# Binding the strand edges of a DUF296 protein

An exposed β-strand offers backbone hydrogen bonds, but a binder must compete with water for them while also accommodating the greasy and charged side chains nearby. That is the problem posed by this site on a DUF296 domain-containing protein from Streptomyces.

Target sequence: MFSHSHALFVDANGVRGAGHLIPESVVLGAGVRAQLSIATDVQIEVHPDPETEMSLFTPRRIADTGRGEVAGMVCRIRPNVDLVNVIEFLADEQGWAGANVCGQIGSLIGGRLGQPDGSVVEVDGPATEVMFLDGSVRREDGRMRAHLQAHLVDRHGIVHSGRLVPGHNPVAMTYELMLTEAAR

Starting minibinder, 89 residues: EITAKVTGPGMPLRLVIYLDNGRYRVIKAYGAYDSGNPRLDELVLDAFAEFVEKAKELEAIEDPDEFIEEITKAFREFLRELKELEDNN

Modelled complex:
């Protein structure tokens, strides 16, 4: 069954658009969840970026439907924007009850990762690649809150895992992000 | 853009595919599944690698709609393999 949901693409400066989103999610038991998310109206192009002076992947909408409820977005996040805070902002700006982090490619300036024992791992800069990002994004006490687990790779190829400490994980060069509205 | 992701206990699996100049291309795959059962982990990672290789083979498809159909089928086959592995372990 195809959904008529729409994907929004922005460059973190709030440019809105819409496209078709075809979600498919399956729960496999034992706490395993599989998800396939497809944004059909978004093309990724390489463009010169004046801010970073590099050619970067940039989302572009293929067609303007102009209609329908926004159920997803593909965004490029600019340098020095905090990743946790911007995810909260994007979901809140859409008025969503919560969000799913579906796709992502990008790097942070170092990184600060909370551990289960309460300690914080500081991943040294310069840029660290975010290999994986997942977790809950939902409204708590009237404010959108993201609780995100990440896997970062440092300059030596070592993987560090933990919860992104809000406000302490700024984007290095660029961060492409796909978010969808969470059911309920 | 097309994203496949598996999450759960252990390190997760993901595949990212961009629509680039009217053609889908595999951009990134990451797999580090760690369930505490090394045999299961190896089998799951092997199944994921097969799915990724299938996705790369599908890049030859010029029609984006056909790619979507085929990648969805491949993803469902991968899910069936995951469930079979889970049931046997």
């Amino acid at each position: 069954m195809f959904s008529h949901s729409h994907a929004l693409f922005v460059d973190a400066n709030g440019v809105r658009g819409a496209g078709h989103l075809i979600p498919e999610s399956v729960v496999l038991g034992a706490g395993v969840r599989a998800q396939l998310s497809i944004a059909t109206d978004v093309q990724i192009e390489v463009h010169p970026d004046p801010e970073t002076e590099m050619s970067l992947f940039t989302p572009r909408r293929i067609a303007d439907t102009g209609r329908g409820e926004v159920a997803g977005m593909v965004c490029r996040i600019r340098p020095n924007v905090d990743l946790v805070n911007v995810i909260e902002f994007l979901a809140d700006e859409q008025g969503w009850a919560g969000a799913n982090v579906c796709g992502q490619i990008g790097s942070l300036i170092g990184g600060r990762l909370g551990q289960p024992d309460g300690s914080v791992v500081e991943v040294d800069g310069p840029a660290t690649e975010v290999m994986f990002l997942d977790g809950s994004v939902r409204r708590e006490d009237g404010r959108m809150r993201a609780h995100l687990q990440a896997h970062l790779v440092d300059r030596h190829g070592i993987v560090h895992s933990g919860r992104l400490v809000p406000g302490h994980n700024p984007v290095a060069m660029t961060y492409e992000l796909m978010l969808t509205e969470a059911a309920r | 853009e097309i994203t496949a992701k598996v999450t759960g206990p252990g390190m997760p699996l993901r595949l990212v595919i961009y629509l680039d100049n009217g053609r889908y291309r595999v951009i990134k795959a990451y797999g580090a599944y760690d369930s505490g059962n090394p045999r299961l982990d190896e089998l799951v990672l092997d199944a994921f690698a097969e799915f990724v290789e299938k996705a790369k083979e599908l890049e030859a498809i010029e029609d984006p709609d056909e790619f979507i159909e085929e990648i969805t089928k491949a993803f469902r086959e991968f899910l069936r393999e995951l469930k079979e592995l889970e049931d046997n372990n």

None of these binders has been made or tested; all structures and binding effects are predictions. Each mutant is built from and compared with the parent, the best design so far, which changes only when a mutant beats it.

## The binder's strands and their surroundings

Binder Tyr18 lies against target Ile44, Phe57 and Ile105 and hydrogen-bonds to Glu176; binder Lys28 meets target Glu129 and Met131. How would you describe the impact of Tyr18→Val/Lys28→Arg on binding?

Negative, the prediction says. Arg28 preserves the salt bridge to target Glu129, but Val18 only grazes Ile105. Losing the tyrosine is the likelier cause, though the mutations are not separated.

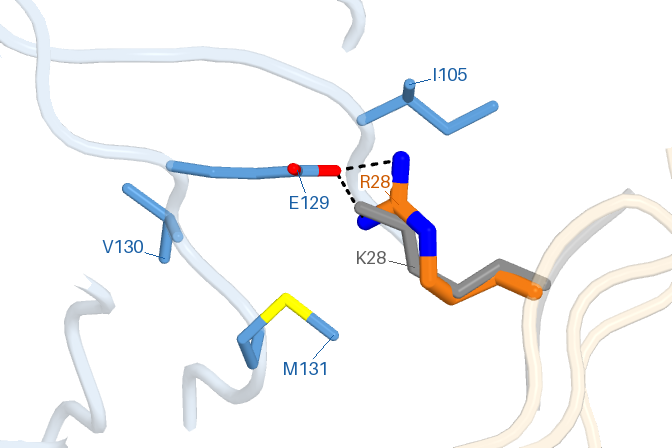
Lys28→Arg, with the old side chain gray, the new one orange, and target Ile105, Glu129 and Met131 blue. These views use one predicted model apiece and draw its polar contacts as dashes; the text goes by what most predictions agree on, which may be fewer bonds.

Binder Thr3 pairs with the backbone of target Ser37 and rests on Cys102 and Gly103. Is it correct to say that Thr3→Val outperforms the parent?

No, it is predicted to underperform. Valine keeps the pairing but loses Cys102, and binder contacts with target Phe132 and Ile105 lapse elsewhere, suggesting a looser fit in this parent.

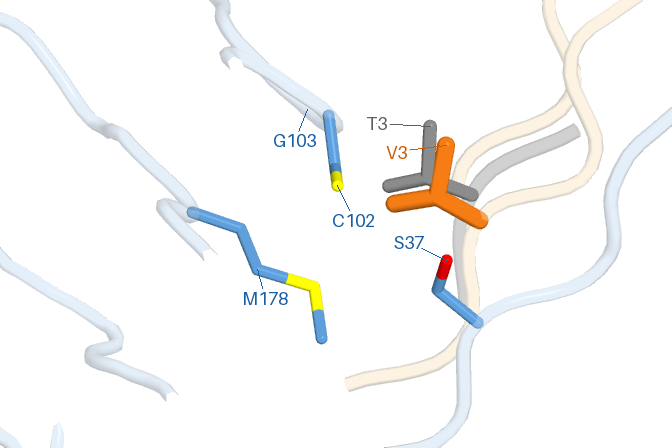
Thr3→Val beside target Ser37, Cys102 and Gly103.

Binder Leu19 touches target Gln43 and makes a backbone hydrogen bond with Ile44. Would you keep Leu19→Glu or drop it?

Drop it; predicted binding suffers badly. No reliable bound arrangement emerges, perhaps because a carboxylate is costly to strip of water where the strands meet.

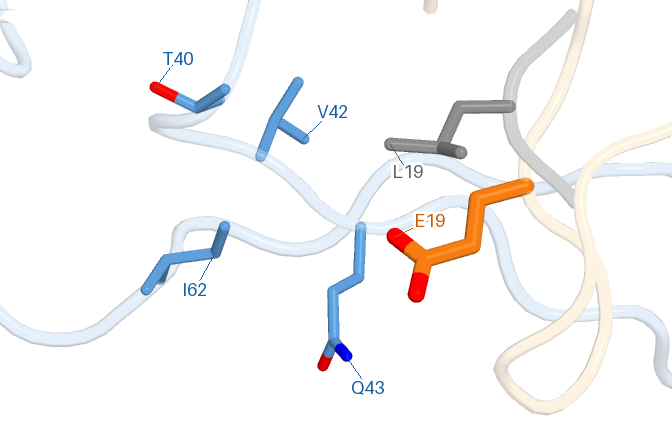
Leu19→Glu near target Val42, Gln43 and Ile62.

Binder Pro9, in a loop, rests on target Gly31, while the binder's helical Glu86 skims target Leu28 to Ala30. If you are considering ordering Pro9→Ala/Glu86→Arg, should you expect better or worse binding?

Much worse, by prediction. The binder cannot be placed with confidence. Losing proline's rigidity may matter, but either mutation could be responsible.

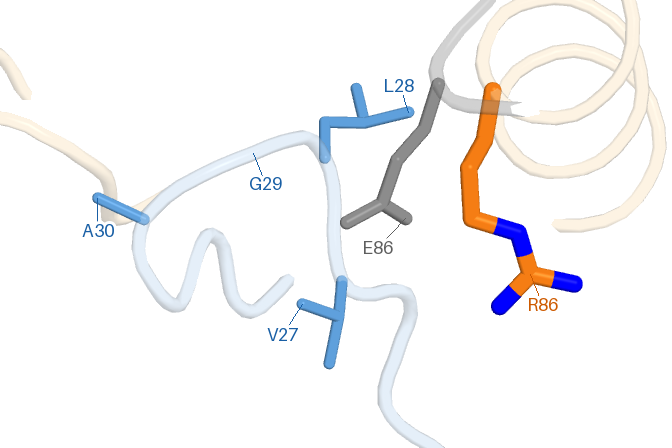
Glu86→Arg near target Leu28, Gly29 and Ala30.

## The start of the first strand

Binder Glu1 pairs with the backbone of target Ala39, touches Met178 and sits near Glu176. If Glu1→Met were built, would it beat the parent?

Most likely, yes: predicted binding improves, and this becomes the parent. Met1 adds target Val74 and Gly103, and binder Thr3 gains a hydrogen bond to the backbone of target Cys102. Nonpolar packing probably replaces repulsion between two glutamates.

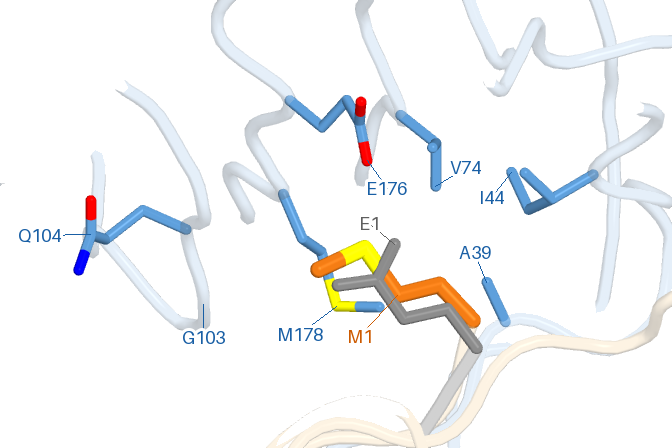
Glu1→Met among target Ala39, Val74, Glu176 and Met178.

Binder Thr3 now hydrogen-bonds to both Ser37 and Cys102 of the target. Is Thr3→Val tolerated here without loss of affinity?

Yes, predicted affinity is about unchanged, so the parent stays. Valine trades the Cys102 bond for packing, and binder Met1 reaches target Ile44, which may compensate.

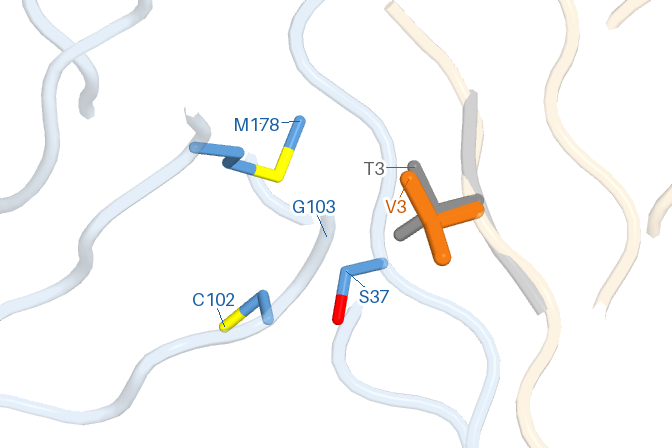
Thr3→Val with target Ser37, Cys102 and Met178.

## The second strand and second helix

Binder Tyr18 contacts target Ile44 and Phe57 and hydrogen-bonds to Glu176. What impact does Tyr18→Met have on binding?

A strongly negative one is predicted. Methionine touches target Phe57, Ile105 and Glu176 but loses Ile44 and the hydrogen bond. As with valine, a nonpolar side chain seems a poor substitute for a ring bearing a hydroxyl.

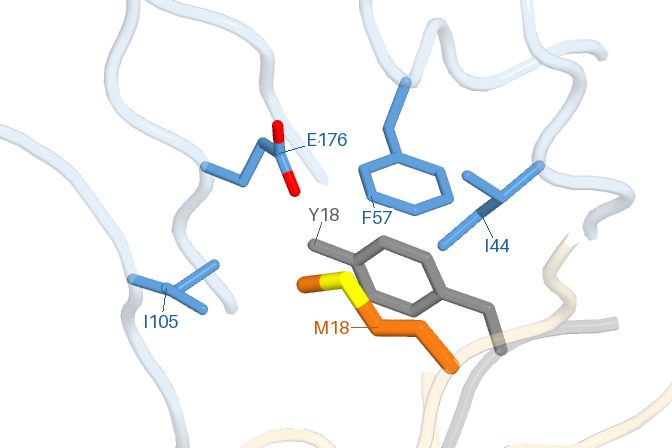
Tyr18→Met among target Ile44, Phe57, Ile105 and Glu176.

Binder Met11, on the second strand, has no lasting target contact in this parent. Is it fair to say that Met11→Tyr outperforms it?

No, its computed binding is far worse. Tyr11 reaches target His151, while binder Thr7 loses target Phe132. The ring may disturb its neighbors, but these contacts hardly explain so large a drop.

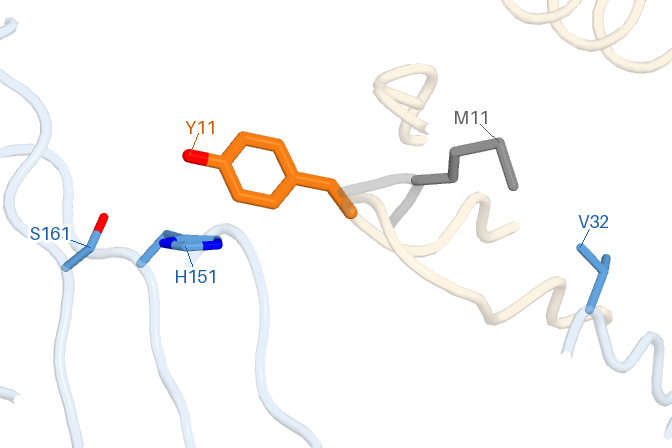
Met11→Tyr near target Val32, His151 and Ser161.

Binder Arg76, on the second helix, forms a salt bridge with target Glu24. Should Arg76→Ser be kept or dropped?

Dropped; modelled binding suffers. Short, neutral serine finds no consistent partner, so the missing charge pair is the likely cause.

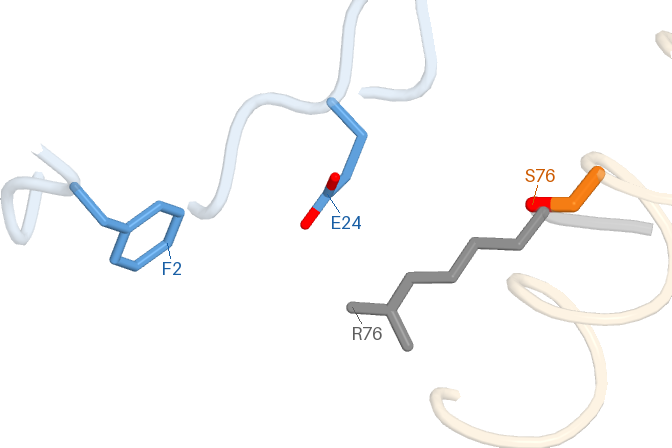
Arg76→Ser with target Phe2 and Glu24.

## The paired strand edges

Binder Met1 nestles against target Val74, Gly103 and Met178; binder Ala4 only brushes target Gln35 and Leu36. Before ordering Met1→Phe/Ala4→Tyr, would you expect it to bind better or worse?

Worse; predicted binding drops. Phe1 adds target Ile44 and a backbone bond to Val42, while Tyr4 stays marginal. These gains do not explain the decline, and neither mutation can be singled out.

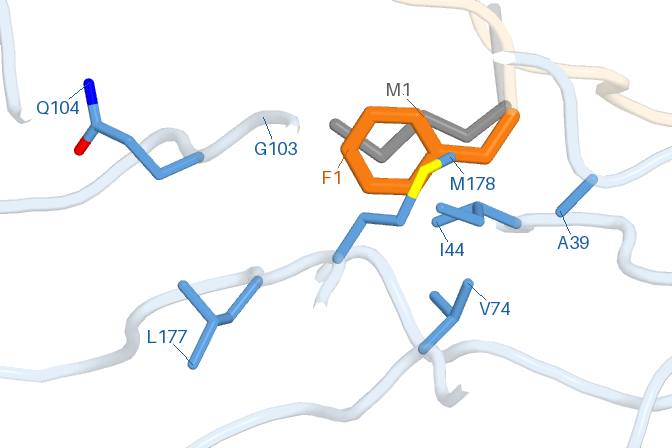
Met1→Phe among target Ala39, Ile44, Val74 and Met178.

Binder Thr3 holds target Ser37, Cys102 and Gly103, next to the binder's lightly engaged Ala4. Assuming Thr3→Ile/Ala4→Ser were built, would it beat the parent?

Probably not; it is predicted to fall far short. The binder sits differently, with Ile3 disengaged and Ser4 grazing target Met131. Isoleucine may be too bulky here, although serine could contribute.

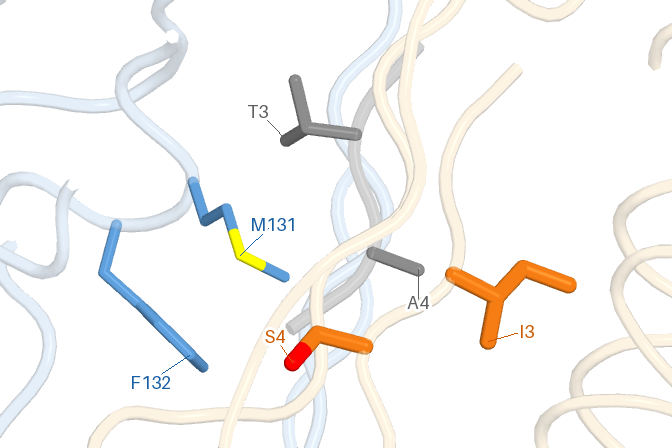
Thr3→Ile/Ala4→Ser near target Met131 and Phe132, with the old binder laid onto the new pose.

Binder Asp20, on the second strand, makes only glancing contact with target Ile44, Glu45 and Phe57. Is Asp20→Ile tolerated without loss of affinity?

Yes, and predicted affinity improves greatly, making this the parent. Ile20 settles against target Ile44, and binder Lys5 and Thr7 pack against target Asp134. A nonpolar group probably suits this greasy patch better than an acid, especially near target Glu45.

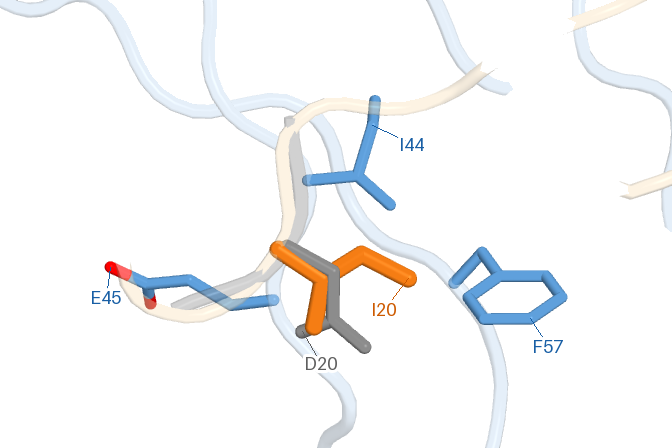
Asp20→Ile beside target Ile44, Glu45 and Phe57.

## The helix face and neighboring strands

Binder Leu19 engages target Gln43 and Ile44, while the binder's helical Leu79 scarcely reaches target Ala34. How would you describe the effect of Leu19→Val/Leu79→Phe?

Negative, according to the prediction. Val19 keeps both partners and Phe79 meets target Val26, but binder Thr3 loses its bond to target Cys102, and packing on target Gly103 lapses. Either mutation may unsettle the first strand.

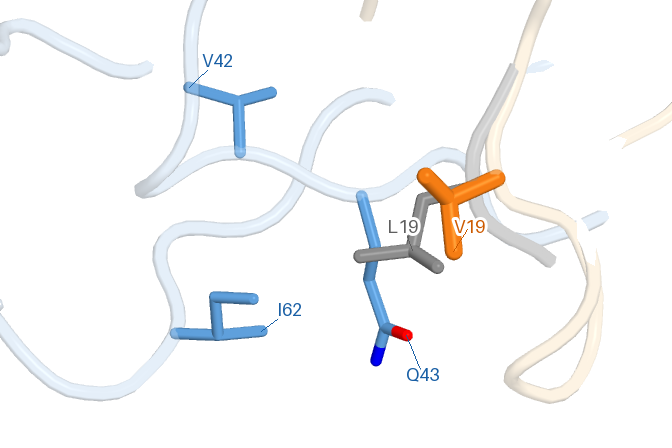
Leu19→Val near target Val42, Gln43 and Ile62.

Binder Leu82, farther along the helix, just brushes target Leu28. Is it correct that Leu82→Trp outperforms the parent?

No, predicted performance is on par, and leucine stays. Tryptophan covers target Leu28 and Val32, so extra contact here apparently brings little benefit.

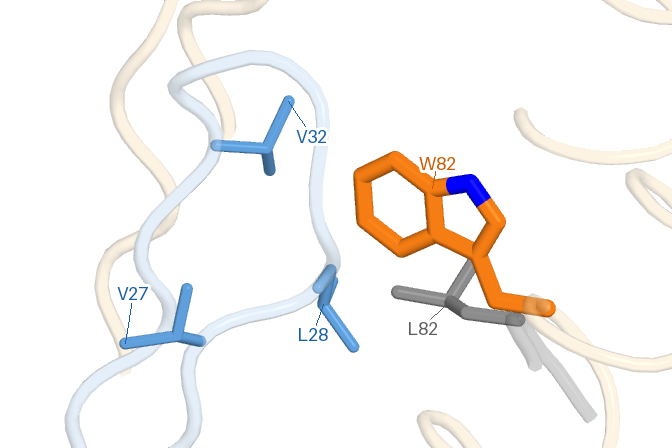
Leu82→Trp beside target Leu28 and Val32.

Binder Thr3 hydrogen-bonds to target Ser37 and Cys102; binder Glu86 touches target Leu28 and bonds to the Gly29 backbone. Would you keep Thr3→Val/Glu86→Leu or drop it?

Keep it; predicted binding improves, and both mutations enter the parent. Val3 retains the Ser37 pairing and packs against Cys102 and Gly103, while Leu86 meets target Val32. That nonpolar contact may help, but Leu86 is never tried alone, and valine's effect varies with the parent.

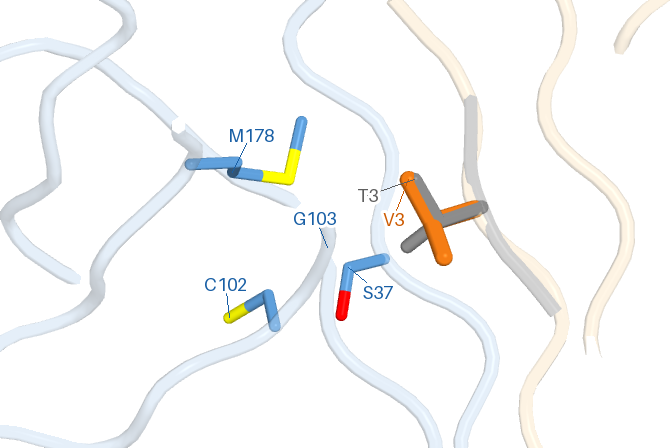
Thr3→Val against target Ser37, Cys102 and Gly103.

## The middle of the binder's sheet

Binder Val6, on the first strand, rests on target Ala34. Suppose you order Val6→Tyr: does it bind better or worse than the parent?

Worse; computed binding drops sharply. The binder shifts, Tyr6 lands on target His151 and Val159, and binder Met1 loses its hold. The ring probably cannot fit where valine sits.

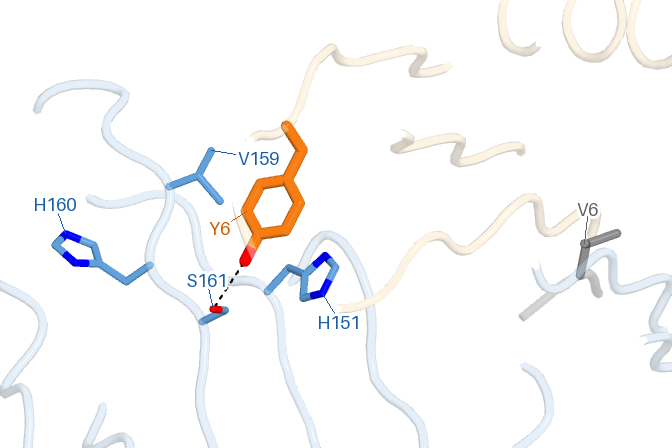
Val6→Tyr near target His151 and Val159, with the old binder laid onto the new pose.

Binder Leu13, on the second strand, lightly touches target Phe132. Would Leu13→Lys, once built, beat the parent?

Probably not; it is expected to fall short. Lysine's contact is equally faint, but others vanish, including the salt bridge from binder Asp65 to target Arg67. The charge may act indirectly, by disturbing the binder's own packing.

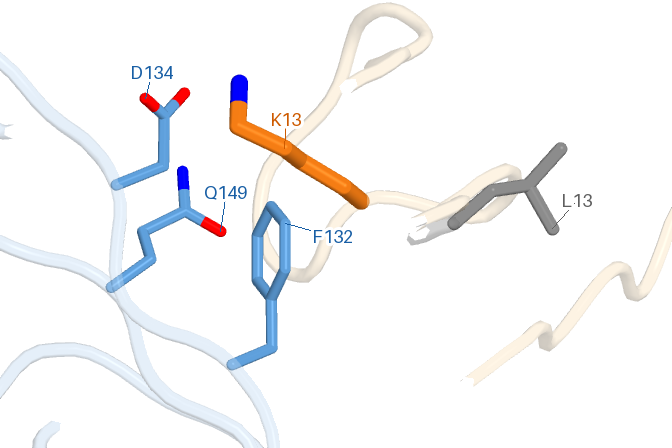
Leu13→Lys near target Phe132, Asp134 and Gln149, with the old binder laid onto the new pose.

## The whole interface

The best design carries Glu1→Met/Thr3→Val/Asp20→Ile/Glu86→Leu. Its interface is modelled with confidence, and it is predicted to bind far better than the start.

Final sequence: MIVAKVTGPGMPLRLVIYLINGRYRVIKAYGAYDSGNPRLDELVLDAFAEFVEKAKELEAIEDPDEFIEEITKAFREFLRELKELLDNN

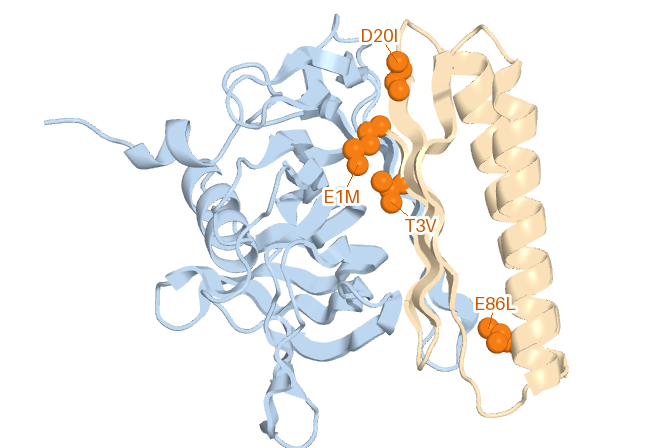
The final complex, with the target pale blue, the binder pale orange and side chains that differ from the start as orange spheres.

The predictions favor a binder that pairs with both strand edges: binder positions 1, 3, 5 and 7 with target Ala39, Ser37, Gln35 and Arg33, and position 19 with target Ile44. They prefer methionine at 1 and isoleucine at 20 to acids, although Ile20's direct contact does not persist in the final model. Position 3 suits a compact branched residue, with valine favored alongside Leu86.

They also favor retaining binder Tyr18, for its packing and its bond to target Glu176, and binder Arg76 opposite target Glu24. Binder Lys5 and Lys28 supply further salt bridges, to target Asp134 and Glu129. The changes to avoid are tyrosine at 6 or 11, lysine at 13 and glutamate at 19. Larger rings can add contacts without improving predicted binding, so fit appears to matter more than size.